Designing a minibinder against an EVE domain

An isoleucine on a loop, next to an arginine, put a greasy side chain beside a positive charge at this site on an EVE domain-containing protein from Pseudomonadota. All structures and binding outcomes described here were computed, not measured.

The target sequence was MSNSYSVVFKPSTWREFKAMPSKALGFRLTLETSLKNVEIGDVLICYLAERMTWCGVLKVSSKPYKSPEHIYAKKHGLPVIVEVEPICILDEEAEVPVKTKELWDSLERFRNADHRVNGWAVNVGLIRSLRKLSNKDAQVLQSFLLGASERL

The 71-residue starting binder was MKTLEEYVEESKKLIKDIYEEKKSDEELVLLGAEFKKNYSKEDYEIYKEKIKVFFEDDAEYQNIVSILDNL

A model of the two together, with the target as the first chain:
């Protein structure tokens, strides 16, 4: 059984990921221990800070390894590399806003958040990258992102 | 009423606990929302800048401030 994790990008690192072309991610050294739990076949569900959108679904295709020579290491300080196979990558206009009410209402984590701070705002695991998602929430997110990727 | 410095110190402790998986990310959103509701826009900008150093990664910092800005 595979696990799913959310991962957080800035617009600049997301653009570089897409340009190289969507085959590897970089992570900071402080996540190295957490990354040891990540297995080939696990799923990464990509969230984009600043725009506050879900933007892609990736399948892990390697164990993590350090590569100080990689452009992610040199340019962004992200020397821990994980190779991936994209399941979907959304163009900006197709990205799924975190505020999408149907999505937010479907996630287990937000079920009781409506009466607090705009329930969407407490997105599960979004502050810290590489948070494990429940299988149910991962399935919901993947369905929305795949649905968005298929629209014209 | 808590002061700006008390909010910053509370945020520091909370961010550490969130990274250590002792507390939920929701708690930081709630704390920042409380600050934003009770303080001026100028003080809110100061709060955001003061908590930046507590984050391990700029993307994670940008995520939280983007969320708070949109409350």
């Amino acid at each position: 059984m595979s696990n799913s994790y959310s991962v957080v990008f800035k617009p600049s690192t997301w653009r570089e990921f897409k340009a190289m072309p969507s085959k590897a991610l970089g992570f900071r050294l402080t996540l190295e221990t957490s990354l040891k739990n990540v297995e080939i076949g696990d799923v990464l569900i990509c969230y984009l800070a600043e725009r506050m959108t879900w933007c892609g679904v990736l399948k892990v295709s390697s164990k993590p390894y350090k590569s100080p020579e990689h452009i992610y290491a040199k340019k962004h300080g992200l020397p821990v590399i994980v190779e991936v196979e994209p399941i979907c990558i959304l163009d900006e206009e197709a990205e799924v806003p975190v505020k999408t009410k149907e999505l937010w209402d479907s996630l287990e984590r937000f079920r009781n958040a409506d009466h607090r701070v705009n329930g969407w705002a407490v997105n599960v695991g979004l502050i810290r990258s590489l948070r494990k998602l429940s299988n149910k929430d991962a399935q919901v997110l993947q369905s929305f992102l795949l649905g968005a990727s298929e629209r014209l | 009423m808590k002061t700006l410095e008390e909010y910053v110190e509370e945020s520091k402790k909370l961010i550490k606990d969130i990274y250590e998986e002792k507390k939920s990310d929701e708690e930081l959103v709630l704390l920042g929302a409380e600050f934003k509701k009770n303080y001026s826009k100028e003080d809110y900008e100061i709060y955001k800048e003061k908590i930046k150093v507590f984050f391990e990664d700029d993307a994670e910092y940008q995520n939280i401030v983007s969320i708070l800005d949109n409350l």

Binder D25 and E60 lay against that isoleucine, target I127, and formed salt bridges with target R131 and R28, respectively. Each variant changed binder positions in the incumbent, the best design so far, and its changes were kept only if it took over.

Predicted affinity was far lower with Y to F at position 19, E to L at 21 and S to Q at 66. No reliable pose emerged. Removing binder E21's salt bridge to target R128 could not be singled out as the cause.

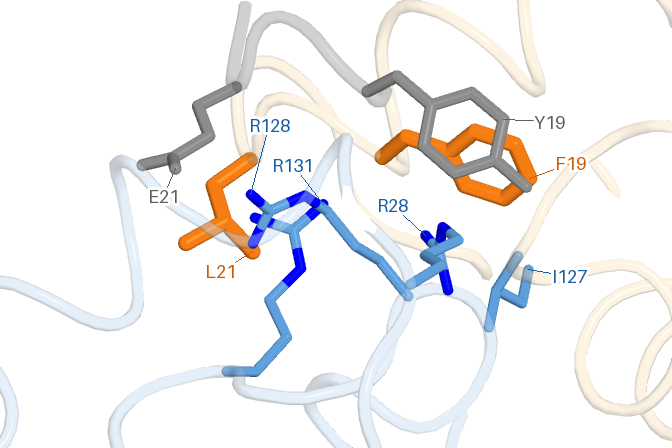
Binder L21 and F19 (new side chains orange, old gray) overlaid on the earlier pose, near target R28 and R128 (blue). Dashes in these pictures mark polar contacts in a single prediction; the description keeps to bonds found in a majority of the models.

With D to F at position 25, Q to K at 62 and N to F at 70, modelled binding was much weaker than the incumbent's. The binder could not be placed with confidence. Phenylalanine lacked the charge that had paired binder D25 with target R131, which may have contributed.

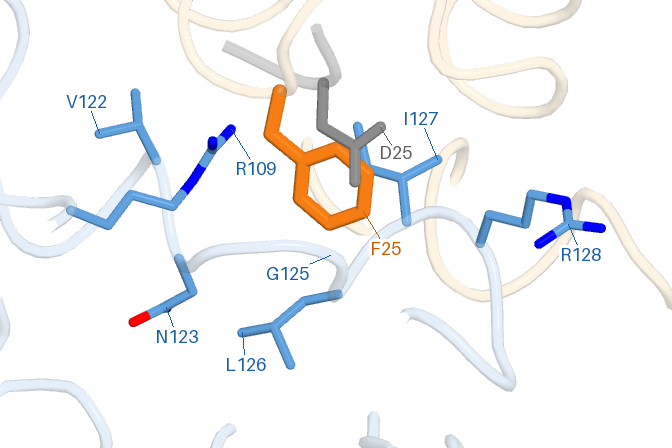
D to F at position 25, overlaid on the earlier pose near target G125 and I127.

The variant with D to P at position 25, E to D at 56 and E to R at 60 was a far weaker predicted binder. Its pose was uncertain, but arginine at 60 plausibly repelled target R28, the glutamate's former partner.

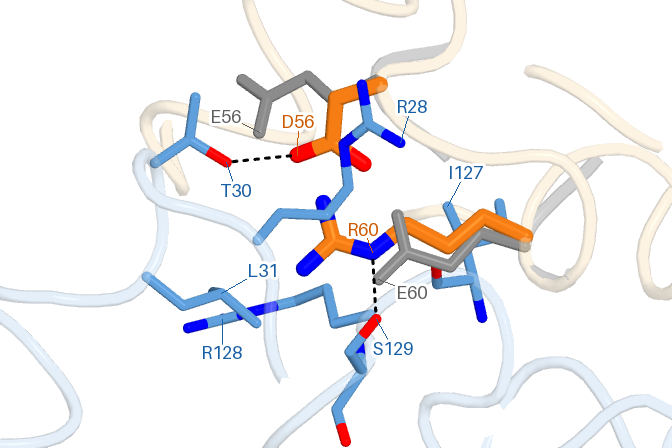
The changes to binder R60 and D56, near target R28, T30 and S129.

Changing Y to F at position 19, D to E at 25 and I to V at 67 badly hurt predicted binding. Though conservative, these changes altered residues touching target R128, I127 and W120, respectively. There was no dependable pose to explain the loss.

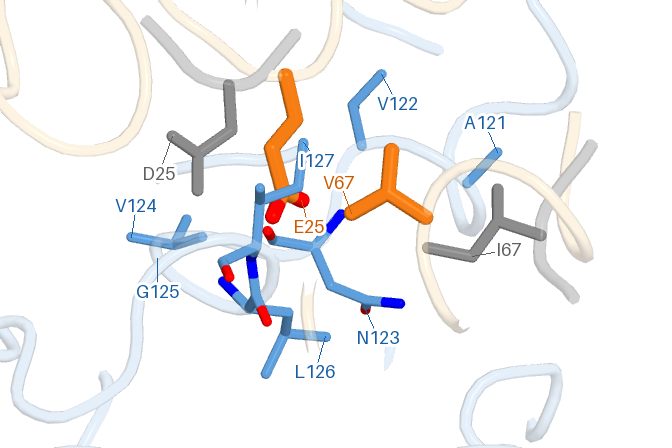
The changes to binder E25 and V67, overlaid on the earlier pose near target A121 and I127.

Under E to K at position 21, Q to I at 62 and I to F at 64, computed binding was better, and this variant became the incumbent. In helix 4, binder I62 reached target K10 and A49 as well as E50, while binder F64 rested on target I127, which the old isoleucine had only grazed. The added packing probably outweighed placing a positive lysine near target R128.

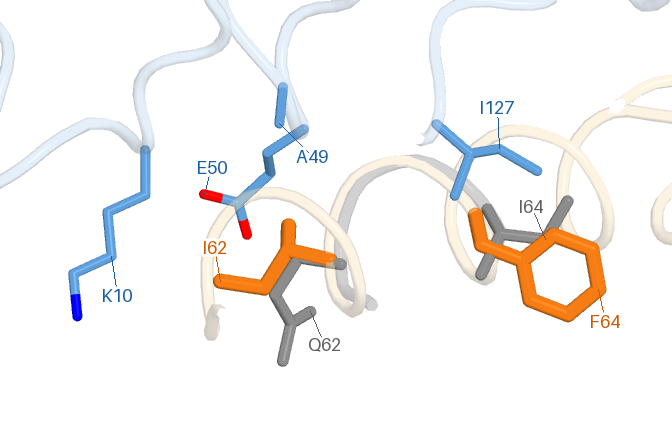
The changes to binder I62 and F64, near target K10, A49, E50 and I127.

Predicted affinity rose with S to G at position 24 and D to E at 25, and both were kept. Loop position 24 made no lasting target contact either way. Binder E25, in helix 2, retained target I127 and R131 but lost a backbone hydrogen bond. Elsewhere, binder S66 gained one to target E50, and binder K21 left target R128, so the benefit may have been indirect.

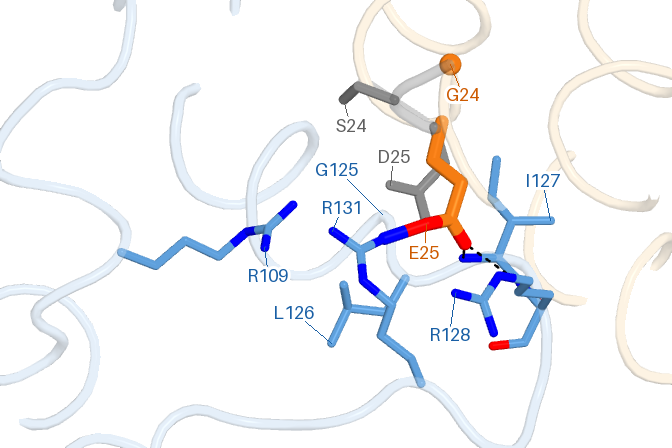
The changes to binder E25 and G24, near target I127 and R131.

With E to N at position 60 and I to W at 67, the modelled association was much weaker. Position 60 lost its salt bridge to target R28, the tryptophan reached target N118, and the binder shifted. Lost charge or added bulk could have been responsible.

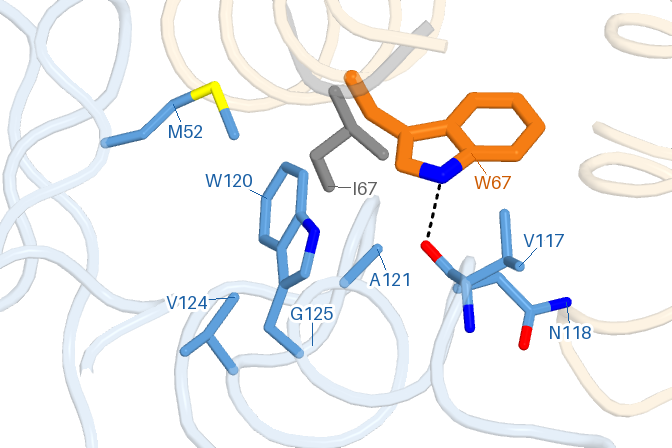
I to W at position 67, near target N118, W120 and A121.

The variant with K to W at position 22, L to Y at 28 and N to F at 63 was predicted to be a far weaker binder. Phenylalanine could not reproduce the asparagine's hydrogen bond to the backbone of target L126, and binder E25 and F64 both came off target I127.

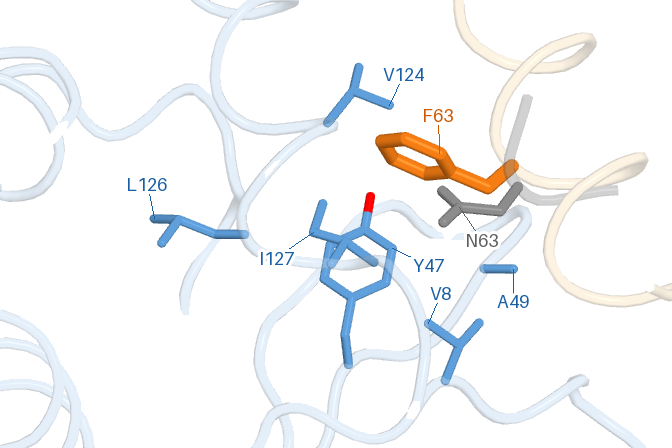
N to F at position 63, near target Y47, L126 and I127.

Changing E to D at position 25, A to K at 33 and E to D at 60 hurt computed binding. Binder D25 regained hydrogen bonds to the target backbone, but binder D60 lost target R28 and S129. Being a carbon shorter, aspartate probably lacked the reach.

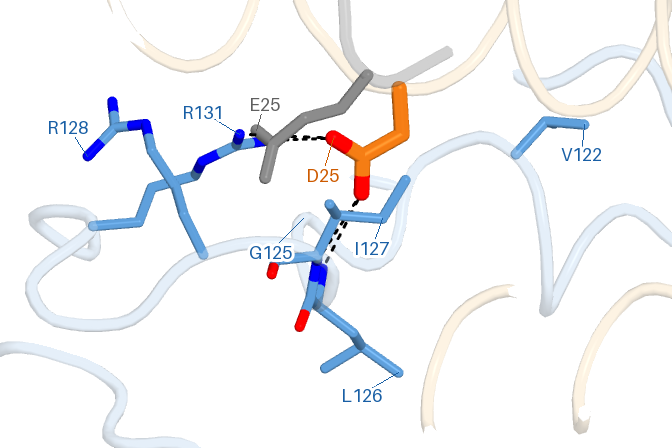
E to D at position 25, near target L126, I127 and R131.

Under Y to D at position 19, D to E at 57 and L to N at 71, predicted binding was far worse. Binder D19 gained a salt bridge to target R128, and binder E57 kept one to target R28. Some packing was traded elsewhere, but the contacts did not explain so large a loss.

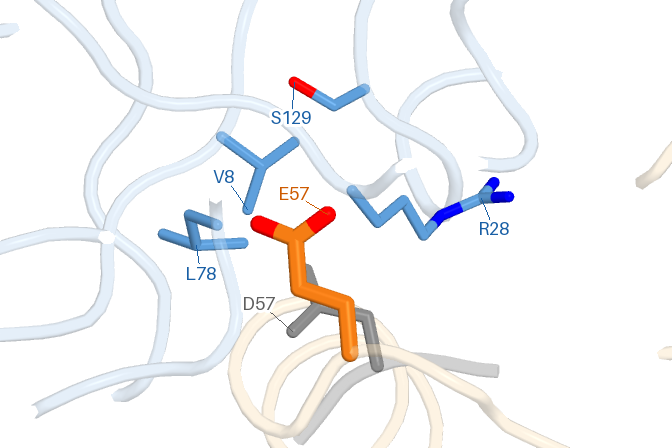
D to E at position 57, near target R28 and L78.

Expected affinity fell sharply with E to D at position 25 and F to K at 64. No trustworthy pose was found. Since aspartate had served at 25 in earlier incumbents, the likelier cause was a charge replacing the ring against target I127.

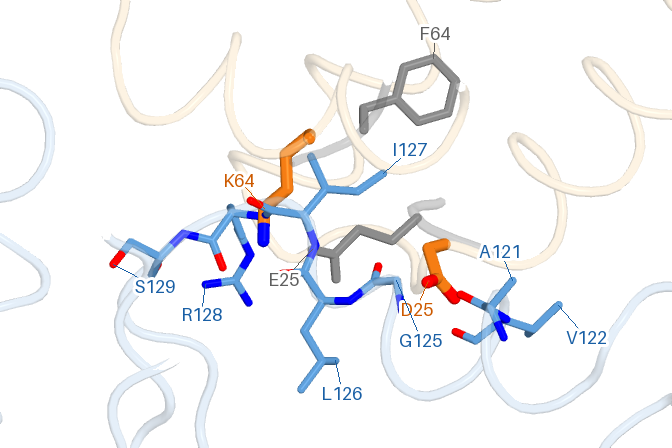
The changes to binder D25 and K64, overlaid on the earlier pose near target L126 and I127.

With Y to Q at position 19, E to D at 25 and D to E at 58, modelled binding was weaker. Position 58 still paired with target K10, but position 25 lost its salt bridge to target R131 and binder S66 its hydrogen bond to target E50, perhaps outweighing the new contacts.

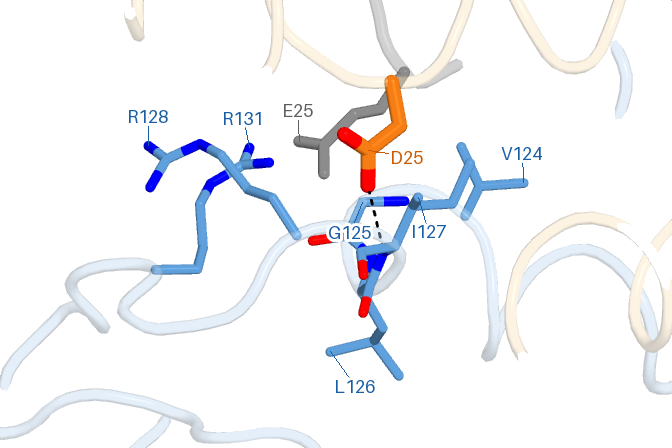
E to D at position 25, near target G125, I127 and R131.

The variant with A to L at position 59 and E to S at 60 was a much weaker predicted binder. Leucine lost the alanine's contact with target F9. Serine only brushed the target loop and gave up the links to target R28 and S129, again suggesting a need for a long acid.

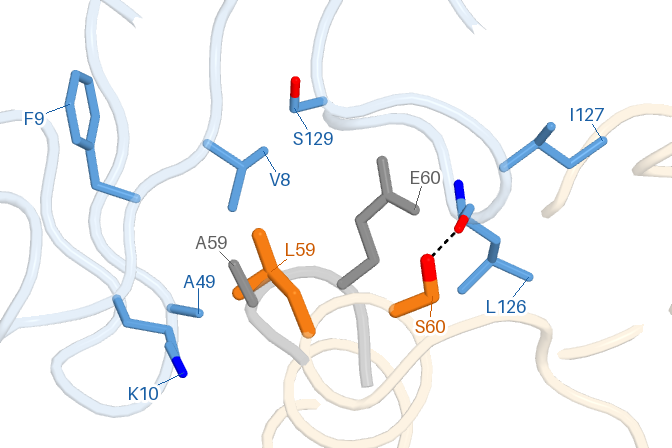
The changes to binder L59 and S60, near target F9, K10 and I127.

Changing F to M at position 55, N to V at 63 and F to I at 64 greatly hurt computed binding. The binder moved, losing the hydrogen bond from position 63 to target L126 and the packing of positions 25 and 64 against target I127. A looser hold on this loop was the likely cost.

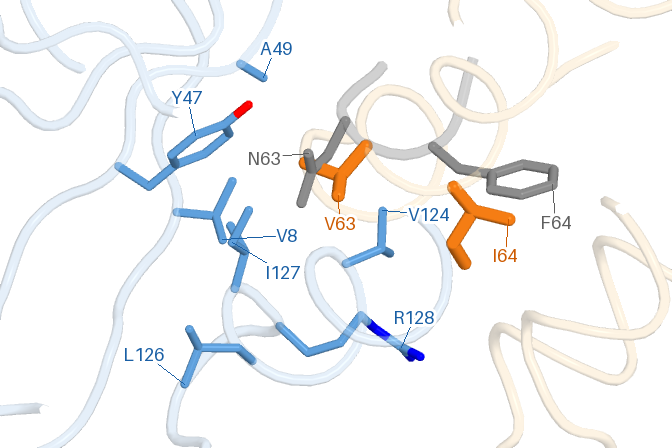
The changes to binder V63 and I64, near target Y47, L126 and I127.

Under E to P at position 25, E to I at 26 and E to D at 56, predicted binding was worse. Proline gave up target I127 and R131, while the shorter acid at 56 kept target R28 but lost its hydrogen bond to target T30. Either loss could have mattered.

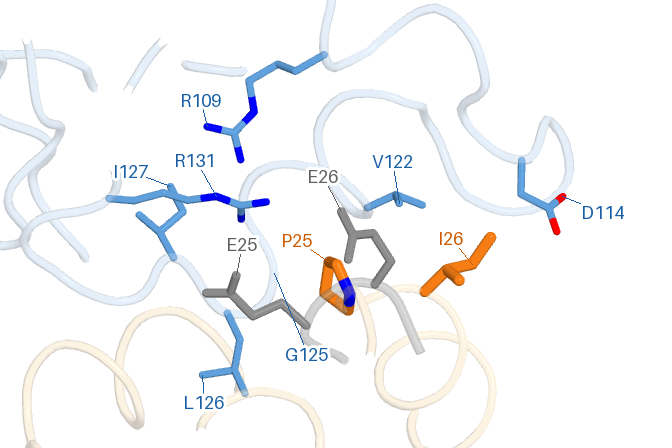
The changes to binder P25 and I26, near target V122, I127 and R131.

Computed affinity was lower with K to E at position 22, A to W at 33 and N to F at 70. Binder E22 gained a salt bridge to target R128, and binder W33 met target V117. These gains apparently failed to offset losses that included binder S66 leaving target E50 and M52.

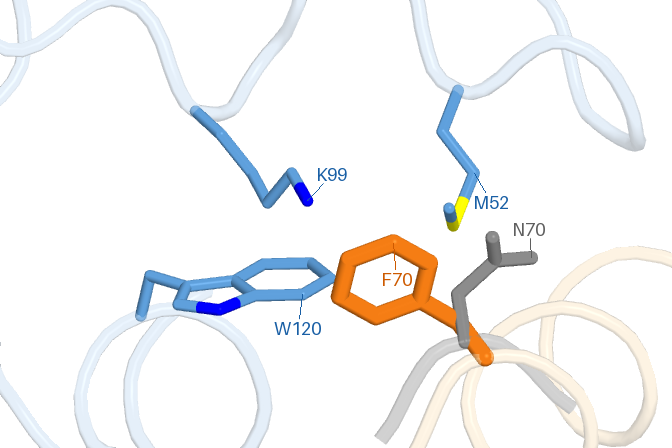
N to F at position 70, near target M52, K99 and W120.

With K to E at position 22, E to K at 56 and N to L at 70, the modelled interaction was weaker. Positions 56 and 60 both lost salt bridges to target R28, plausibly through the charge reversal at 56, although binder D58 gained one. Position 70 also lost target W120.

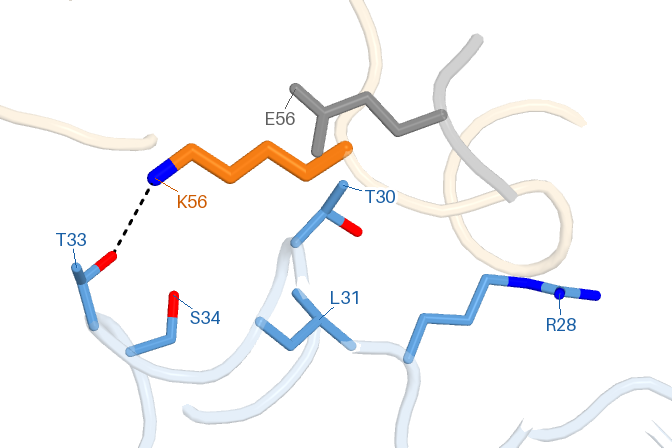
E to K at position 56, near target R28, T30 and T33.

The variant with Y to L at position 44, D to S at 57 and N to S at 63 was a stronger predicted binder and became the incumbent. Binder S63 kept the hydrogen bond to target L126 with less bulk, and binder K21 gained one to target S34. Yet position 57 lost its salt bridge to target R28 and position 44 stayed off the interface, so the contacts explained the gain only partly.

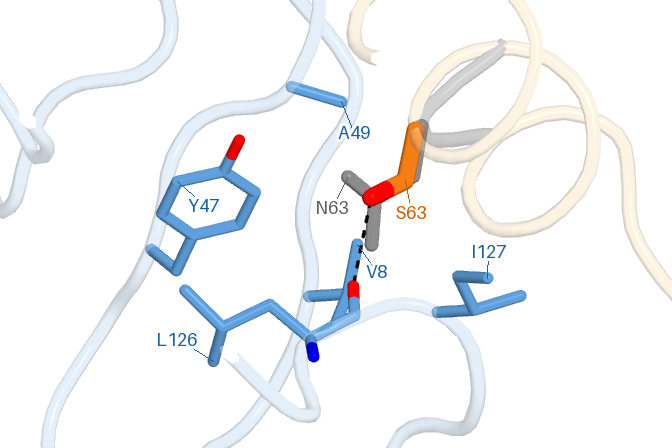
N to S at position 63, near target Y47 and L126.

That variant was the best overall, with far better predicted binding than the start. It carried K21, G24, E25, L44, S57, I62, S63 and F64, and its sequence was MKTLEEYVEESKKLIKDIYEKKKGEEELVLLGAEFKKNYSKEDLEIYKEKIKVFFESDAEYISFVSILDNL

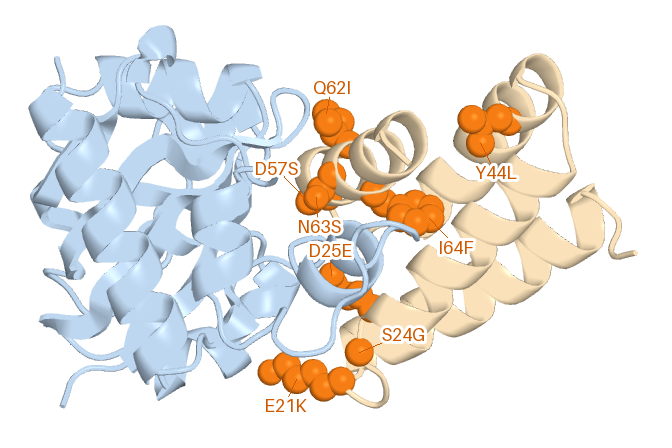
The final complex, with the target pale blue, the binder pale orange and side chains differing from the start as orange spheres.

Because changes always came in groups, the preferences at single positions remained inferences. The predictions favored a binder that surrounded target I127 with nonpolar packing, including binder F64 and I67, while hydrogen bonding to the neighbouring backbone through a small polar side chain at 63. They favored acids facing the target's positive charges: glutamate at 25 for R131, glutamates at 56 and 60 for R28, and an acid at 58 for K10. Along helix 4, small A59 and hydrophobic I62 fitted against target K10 and its neighbours, while binder S66 and N70 covered target M52.

The predictions disfavored shortening, neutralizing or reversing the acid at 60, removing the acid at 25 or 56, putting a hydrophobic residue at 63 or 70, and replacing the ring at 64. Extra salt bridges were no guarantee of improvement, and the favored designs all combined their charge pairs with a close hold on the loop around target I127.